The target was the S1 motif domain of exoribonuclease 2 from Buchnera aphidicola subsp. Baizongia pistaciae. Its site comprised strand residues and neighboring helix and loop positions, and the binder was a nanobody, numbered here sequentially along the chain. All structures and binding effects described below were computed, and however plausible, none was measured.

Target sequence: KNSFNAEIIDVFRSGIRVRSLKNGANIFIPSSFLHNIRNELLCHQDQGIVYINDKKMYSVSDIIQVKLINIRTQTRNLIGKPV

Starting nanobody: QVQLVESGGGSVQAGGSLRLSCAASGNTSRVRSYGWFRQAPGKEREGVAALRIALGSTYYADSVKGRFTVSLDNAKNTVYLQMNSLKPEDTALYYCAASRLVQFYGPLKPEDVQYWGQGTQVTVSA

Here is the predicted structure of the unmutated complex.
């Protein structure tokens, strides 16, 4: 209802950038919204893969369902969270 | 580019069991979830089970919880639906589905399916 499908475009150490399949909007998902235990999470930028407990969980080109959380007014970035 | 072929359907008396198989072939490298749907005459296609590969989790419709089990054999690229304690209401054409969707809330929806099988008939007599 308040969620939508998005494609993972980039992996950064700080999180992932996704693009909404609904309207093309770019949305950032902070790494803390991918997993709540930092030492279990690895956002591998060069591989384009997010690992949780050494298991590949997300990669560039994967589709995930997300919801919007907030809009960062300073950068006008959309912030989202996996559902 | 992904072909899904179901098998294992047939006729059974109420209370019986059937195991459906779905062989996936072609380029499955981007398949991230599988599901089973069914459609009875005059009704809309409904999702009955889903499996999210990376998460290792499953979802079942309330009408089949405790009776149906979805599983995946990665070595064979084959998805199974074990159907126990079958009821006449389970009579339907059953479809295997494959999706690129890694993570989603609730059931796999038809609009999120990229590949469908042709279906296999399950008939449960009283």

In the starting model, the binder's CDR3 residues R100 to Y105 lay against the target's Y58, S61 to Q65, and V83, while D112 hydrogen-bonded to the target's N5. R32 in CDR1 formed a salt bridge with the target's D62, and CDR2 reached its K55 and M57. Each candidate was made from the template, the best design up to that point. Substitutions always refer to the binder.

## Candidate 1: R32→K and L55→Y

The predicted effect of R32→K with L55→Y on binding was strongly unfavorable. R32 had paired with the target's D62 and L55 had rested on its M57, but the variant could not be placed reliably. Lysine keeps the charge without arginine's broad hydrogen-bonding group, and tyrosine is bulkier than leucine; either could have mattered.

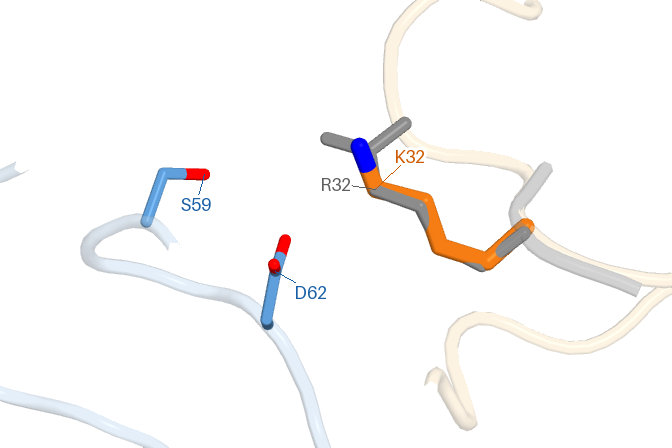
R32→K beside the target's S59 and D62, with the old side chain gray, the new one orange and target residues blue. In every panel, a dashed line is a polar contact in that particular model; some don't hold up in repeat predictions, and the text doesn't count them.

## Candidate 2: V102→I

Against the template, the V102→I variant was predicted to bind far more weakly. V102 had nestled against the target's Y58, D62 and I64 while its backbone hydrogen-bonded to I63. Isoleucine adds just one carbon, yet no dependable pose emerged, suggesting little spare room.

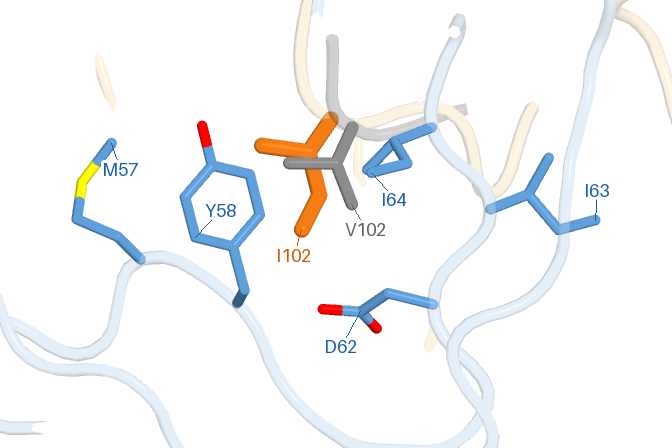
V102→I among the target's Y58, D62, I63 and I64.

## Candidate 3: V102→R

With V102→R introduced, modelled affinity fell sharply. Arginine might in principle have paired with the target's D62, but no convincing arrangement replaced valine's packing. As with isoleucine, the side chain was plausibly too large, and here it also brought charge to a largely nonpolar spot.

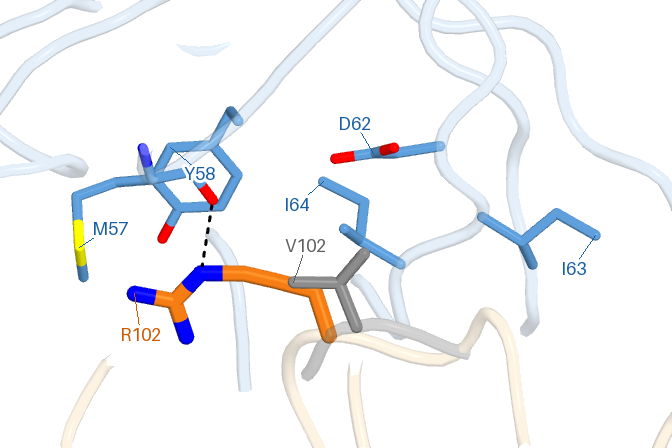
V102→R with the target's Y58, D62, I63 and I64.

## Candidate 4: R30→Q and F104→L

Swapping in R30→Q and F104→L was expected to leave a weaker binder. R30 had only grazed the target's S61, whereas F104 had lain against its Q65. The variant's placement was uncertain, and the loss of a charge could not be separated from the loss of an aromatic ring.

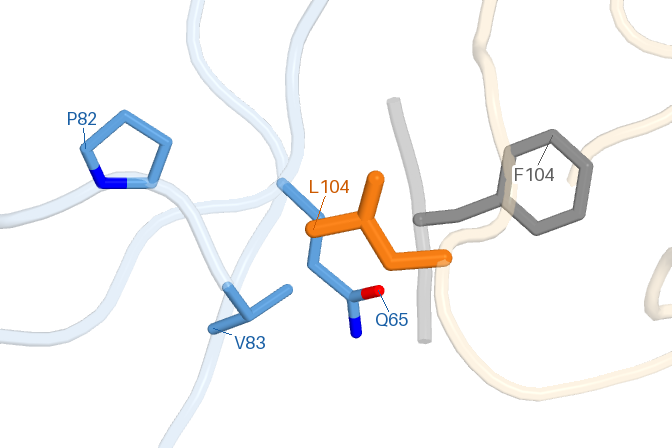
F104→L near the target's Q65, P82 and V83, with the variant laid onto the earlier design's pose.

## Candidate 5: L101→I

L101→I probably improved binding, according to the prediction, and became part of the template. Leucine had contacted the target's I63 and I64; isoleucine contacted only I63, and the binder shifted. R30 gained a salt bridge to the target's D62, while the V102 backbone and Q103 made new hydrogen bonds to its Q65. In exchange, A54 lost its hydrogen bond to the target's K55, L55 left its M57, and R100 released the backbone of its S61.

Isoleucine branches close to the backbone and favors extended conformations, so it may have helped CDR3 align with the target strand.

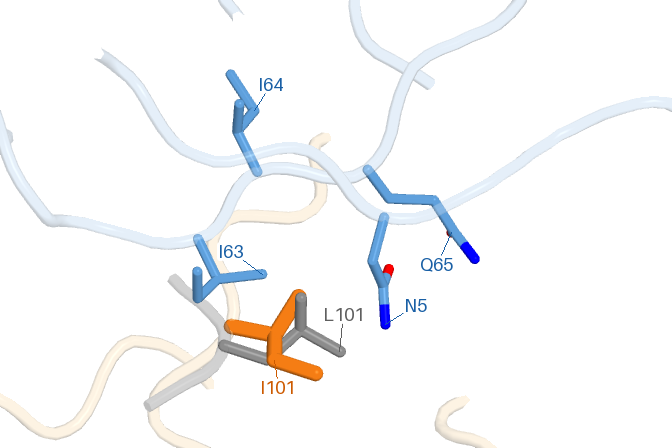
L101→I beside the target's N5, I63, I64 and Q65.

## Candidate 6: I101→H and V102→I

Together, I101→H and V102→I had a markedly unfavorable computed effect. I101 had lain on the target's I63, and V102 against its Y58 and I64, but the variant had no well-defined pose. V102→I had already been damaging alone, so little could be concluded about histidine.

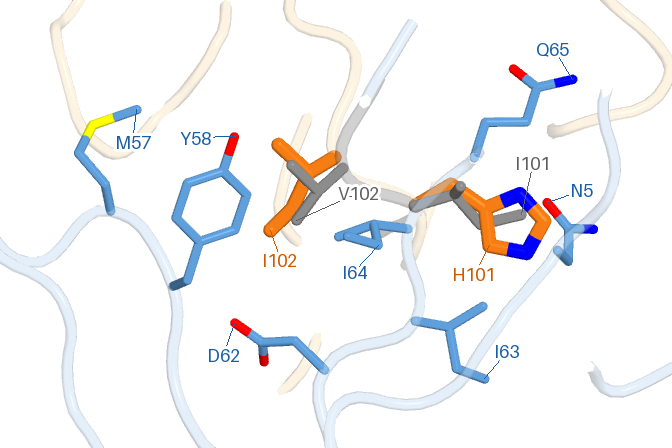
I101→H and V102→I with the target's Y58, I63, I64 and Q65.

## Candidate 7: A54→V and L55→Y

Compared with the template, the variant carrying A54→V and L55→Y was predicted to bind more tightly, and both substitutions were carried forward. A54 had only brushed the target's I52, M57 and Y58, whereas valine settled against M57 and Y58. L55 had skimmed the target's L34, and tyrosine made no consistent contact.

Valine's extra methyl groups plausibly filled a nonpolar gap, although neither substitution was tested alone. L55→Y, also present in candidate 1, was evidently tolerable in this setting.

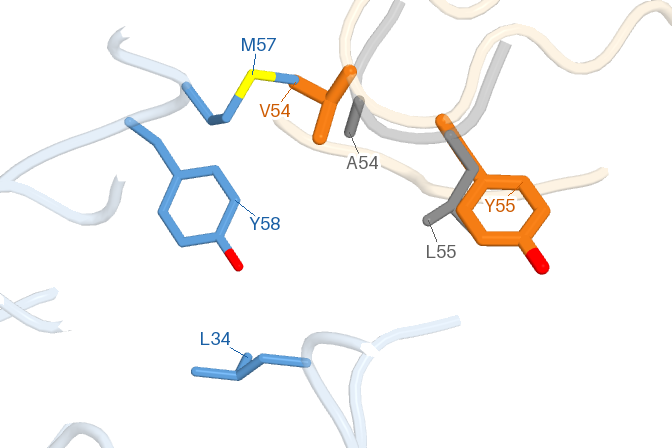
A54→V and L55→Y near the target's L34, M57 and Y58.

## Candidate 8: Q103→I and D112→L

Once Q103→I and D112→L were introduced, predicted affinity dropped steeply. Q103 had packed against and hydrogen-bonded to the target's Q65, and D112 had bonded to its N5. Neither aliphatic side chain can form such bonds, which may explain why the variant could not be positioned with confidence.

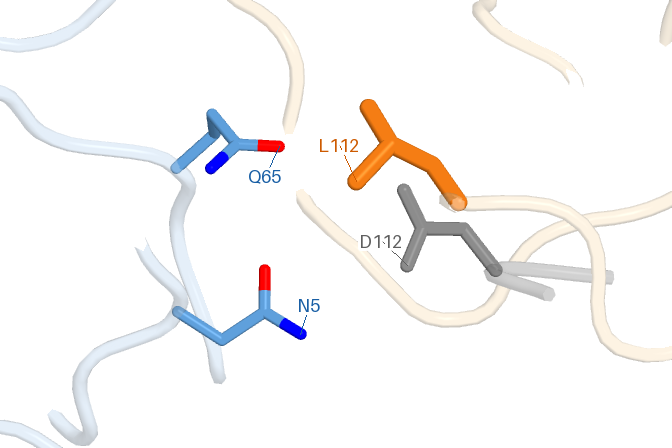
D112→L beside the target's N5 and Q65.

## Candidate 9: I101→T and F104→Y

Exchanging I101→T and F104→Y yielded a much weaker binder in the model, with no reliable pose. I101 had covered the target's I63, and F104 by now lay against its Y58, P82 and V83, with a backbone hydrogen bond to V83. Each substitution placed a hydroxyl in largely nonpolar surroundings, a possible cost at either position.

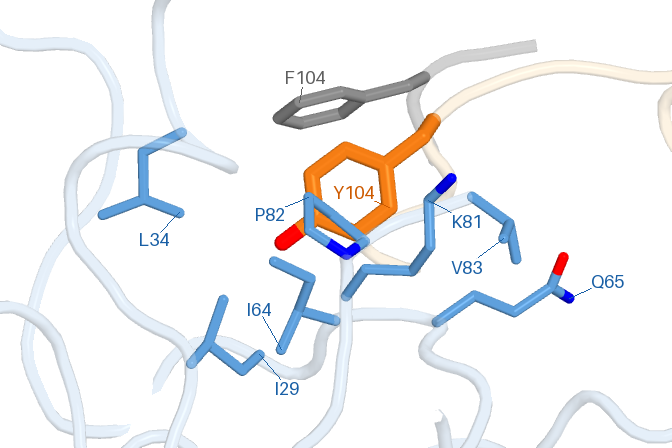
F104→Y near the target's L34, I64, P82 and V83, with the variant laid onto the earlier design's pose.

## Candidate 10: R32→F and D112→W

R32→F with D112→W was predicted to impair binding severely. R32 had engaged both the target's D62 and its M57 backbone, while D112 had bonded to its N5. Bulky, uncharged rings were probably poor substitutes for these polar links, and the calculation gave no trustworthy complex.

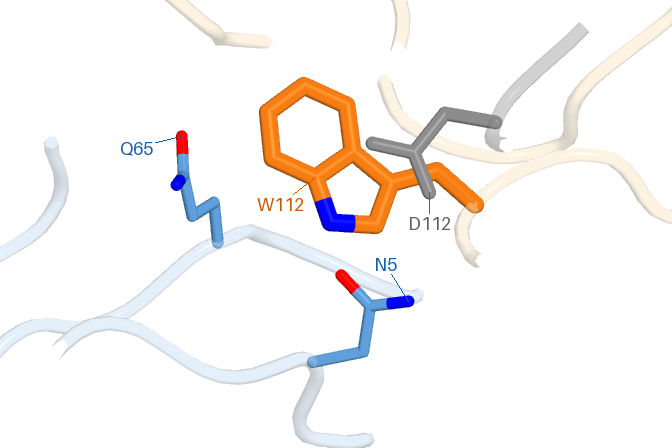
D112→W beside the target's N5 and Q65.

## Candidate 11: I101→T and Y105→N

The computed effect of I101→T and Y105→N was highly unfavorable, and the pose was unresolved. I101 had rested on the target's I63, and Y105 had covered its V83 while pairing with that residue's backbone. Asparagine could in principle keep the backbone bond, but both replacements offered less nonpolar surface, which may have loosened the loop's hold.

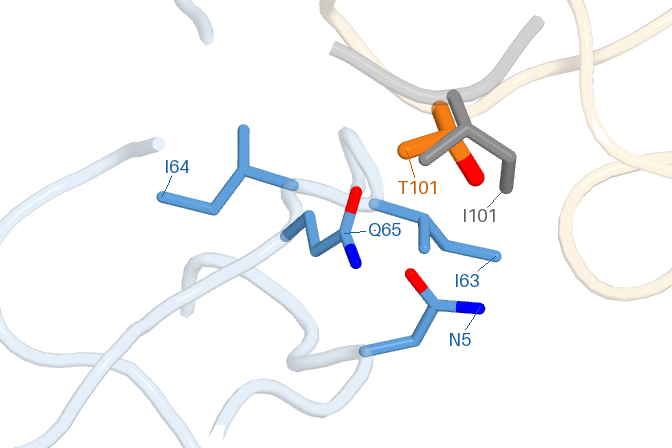
I101→T with the target's N5, I63, I64 and Q65.

## Candidate 12: I101→P and V102→S

Relative to the template, the variant with I101→P and V102→S was expected to bind far less well. No credible pose preserved I101's contact with the target's I63, or V102's packing and backbone bonds to its I63 and Q65. Proline may have distorted this extended segment, while serine offered little to pack against the target's Y58 and I64.

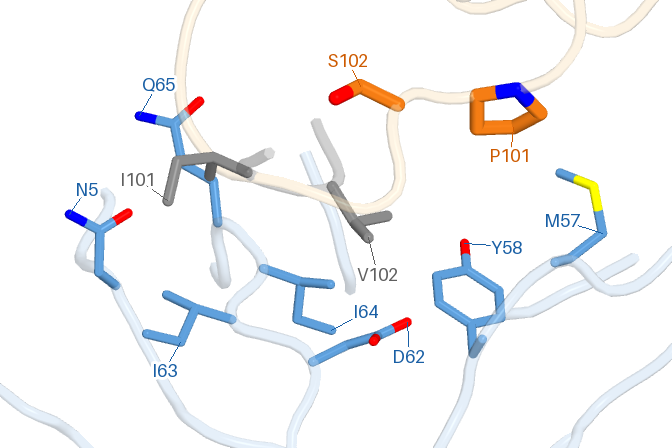
I101→P and V102→S among the target's Y58, I63, I64 and Q65.

## Candidate 13: I101→Y and Q103→I

With I101→Y and Q103→I in place, modelled affinity declined greatly, and the binder's position became uncertain. Tyrosine may have been too bulky where I101 had met the target's I63, and isoleucine lacked the amide with which Q103 could bond to its Q65. Q103→I had also featured in candidate 8, but was never isolated.

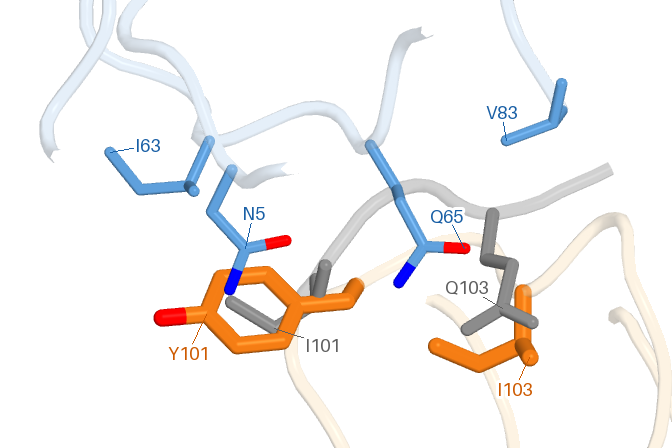
I101→Y and Q103→I near the target's I63 and Q65, with the variant laid onto the earlier design's pose.

## Candidate 14: I101→N and D112→N

Swapping in I101→N and D112→N left a far weaker predicted binder. N101 still touched the target's I63 and added a hydrogen bond to its N5, while N112 kept the bond to N5 and also reached Q65. The pose shifted, bringing Y55 onto the target's K55 and M57, and R100 to its S61 backbone.

However, R32 lost its bond to the target's M57 backbone, V54 left its Y58, and V102 lost its backbone bond to Q65. The new contacts apparently did not compensate for these central ones.

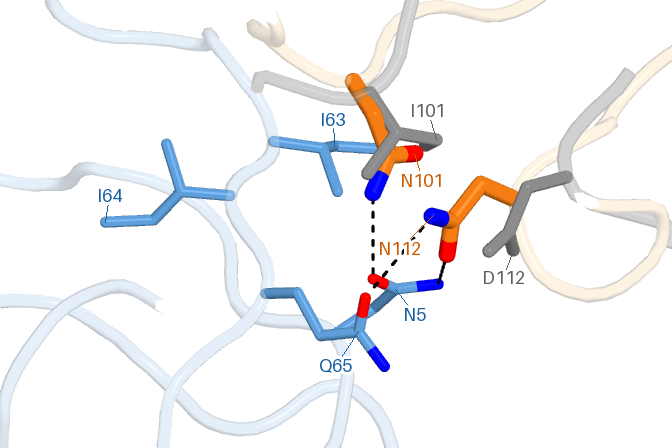
I101→N and D112→N beside the target's N5, I63 and Q65.

## Candidate 15: R32→N and Y105→M

R32→N with Y105→M probably weakened binding substantially, as computed, and gave no secure placement. Asparagine is neutral and too short to reproduce R32's reach to the target's D62 and M57. Methionine is nonpolar but lacks the flat ring that Y105 had offered the target's V83. Their separate contributions remained unknown.

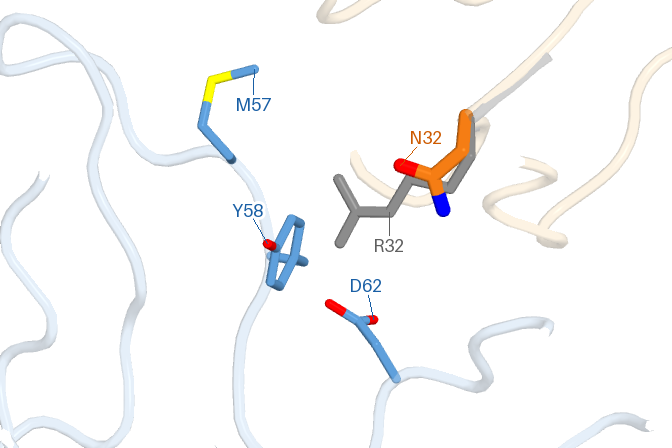
R32→N near the target's M57, Y58 and D62, with the variant laid onto the earlier design's pose.

## Candidate 16: V54→L and I101→T

The predicted effect of V54→L and I101→T was strongly adverse, with no dependable pose. Leucine may have overfilled the space V54 had occupied against the target's M57 and Y58, and threonine offered less nonpolar surface to its I63. Every candidate containing I101→T had fared poorly, which cast suspicion on it, though it always had a partner.

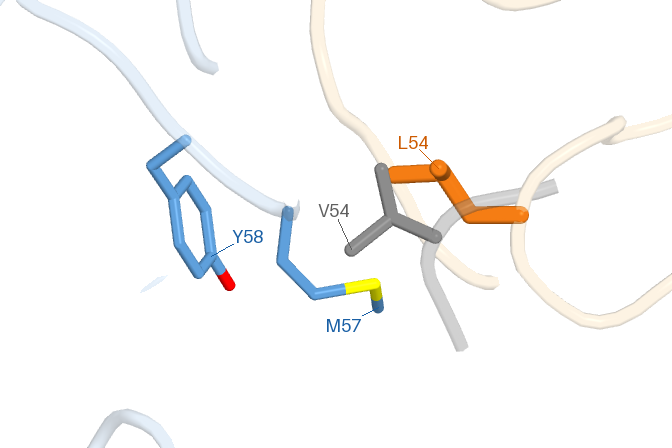
V54→L against the target's M57 and Y58.

## Candidate 17: R100→K

The R100→K variant and the template were predicted to bind about equally, and the template was retained. Arginine and lysine both made only glancing contact with the target's I63, so exchanging one positive side chain for another at this peripheral position apparently mattered little.

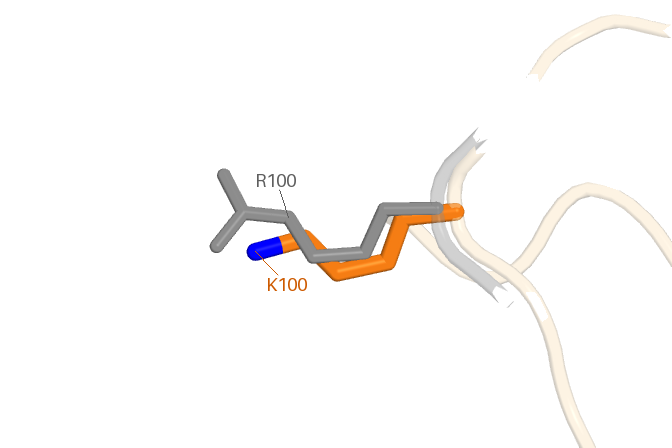
R100→K, with no target residue close enough to be drawn.

## The resulting design and the target's preferences

The best design was candidate 7, carrying A54→V, L55→Y and L101→I. It was predicted to bind far better than the starting nanobody, although its interface was modelled with only moderate confidence.

Final nanobody: QVQLVESGGGSVQAGGSLRLSCAASGNTSRVRSYGWFRQAPGKEREGVAALRIVYGSTYYADSVKGRFTVSLDNAKNTVYLQMNSLKPEDTALYYCAASRIVQFYGPLKPEDVQYWGQGTQVTVSA

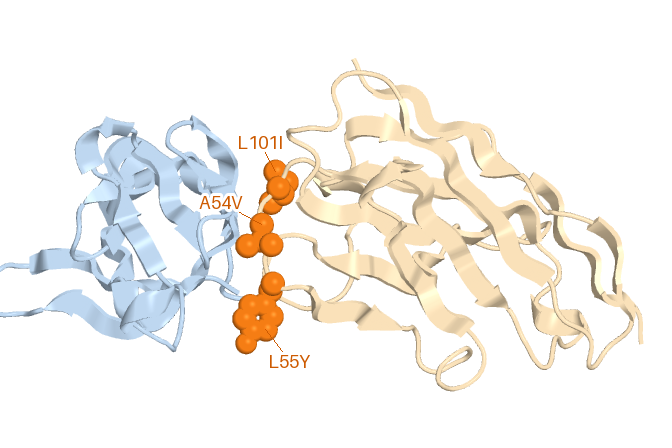
The whole final complex, with the target pale blue, the binder pale orange and side chains differing from the start as orange spheres.

The predictions favored an extended CDR3 whose backbone paired with the target's I63, Q65 and V83. The clearest side-chain preferences, each seen in single substitutions, were isoleucine over leucine at binder position 101, against the target's I63, and valine over larger residues at 102, against its Y58 and I64.

The other preferences rested on paired substitutions and were less certain. They pointed to a compact nonpolar residue at binder position 54 for the target's M57 and Y58, phenylalanine at 104 for its Y58, P82 and V83, and tyrosine at 105 for its V83. Around this core, the models favored arginine at 32 for the target's D62 and M57 backbone, glutamine at 103 for its Q65, and aspartate at 112 for its N5. Positions 55 and 100 contributed little direct contact.

On these predictions, a binder should avoid extra bulk at 102, polar or proline replacements at 101 and 102, and nonpolar replacements at 32, 103 and 112.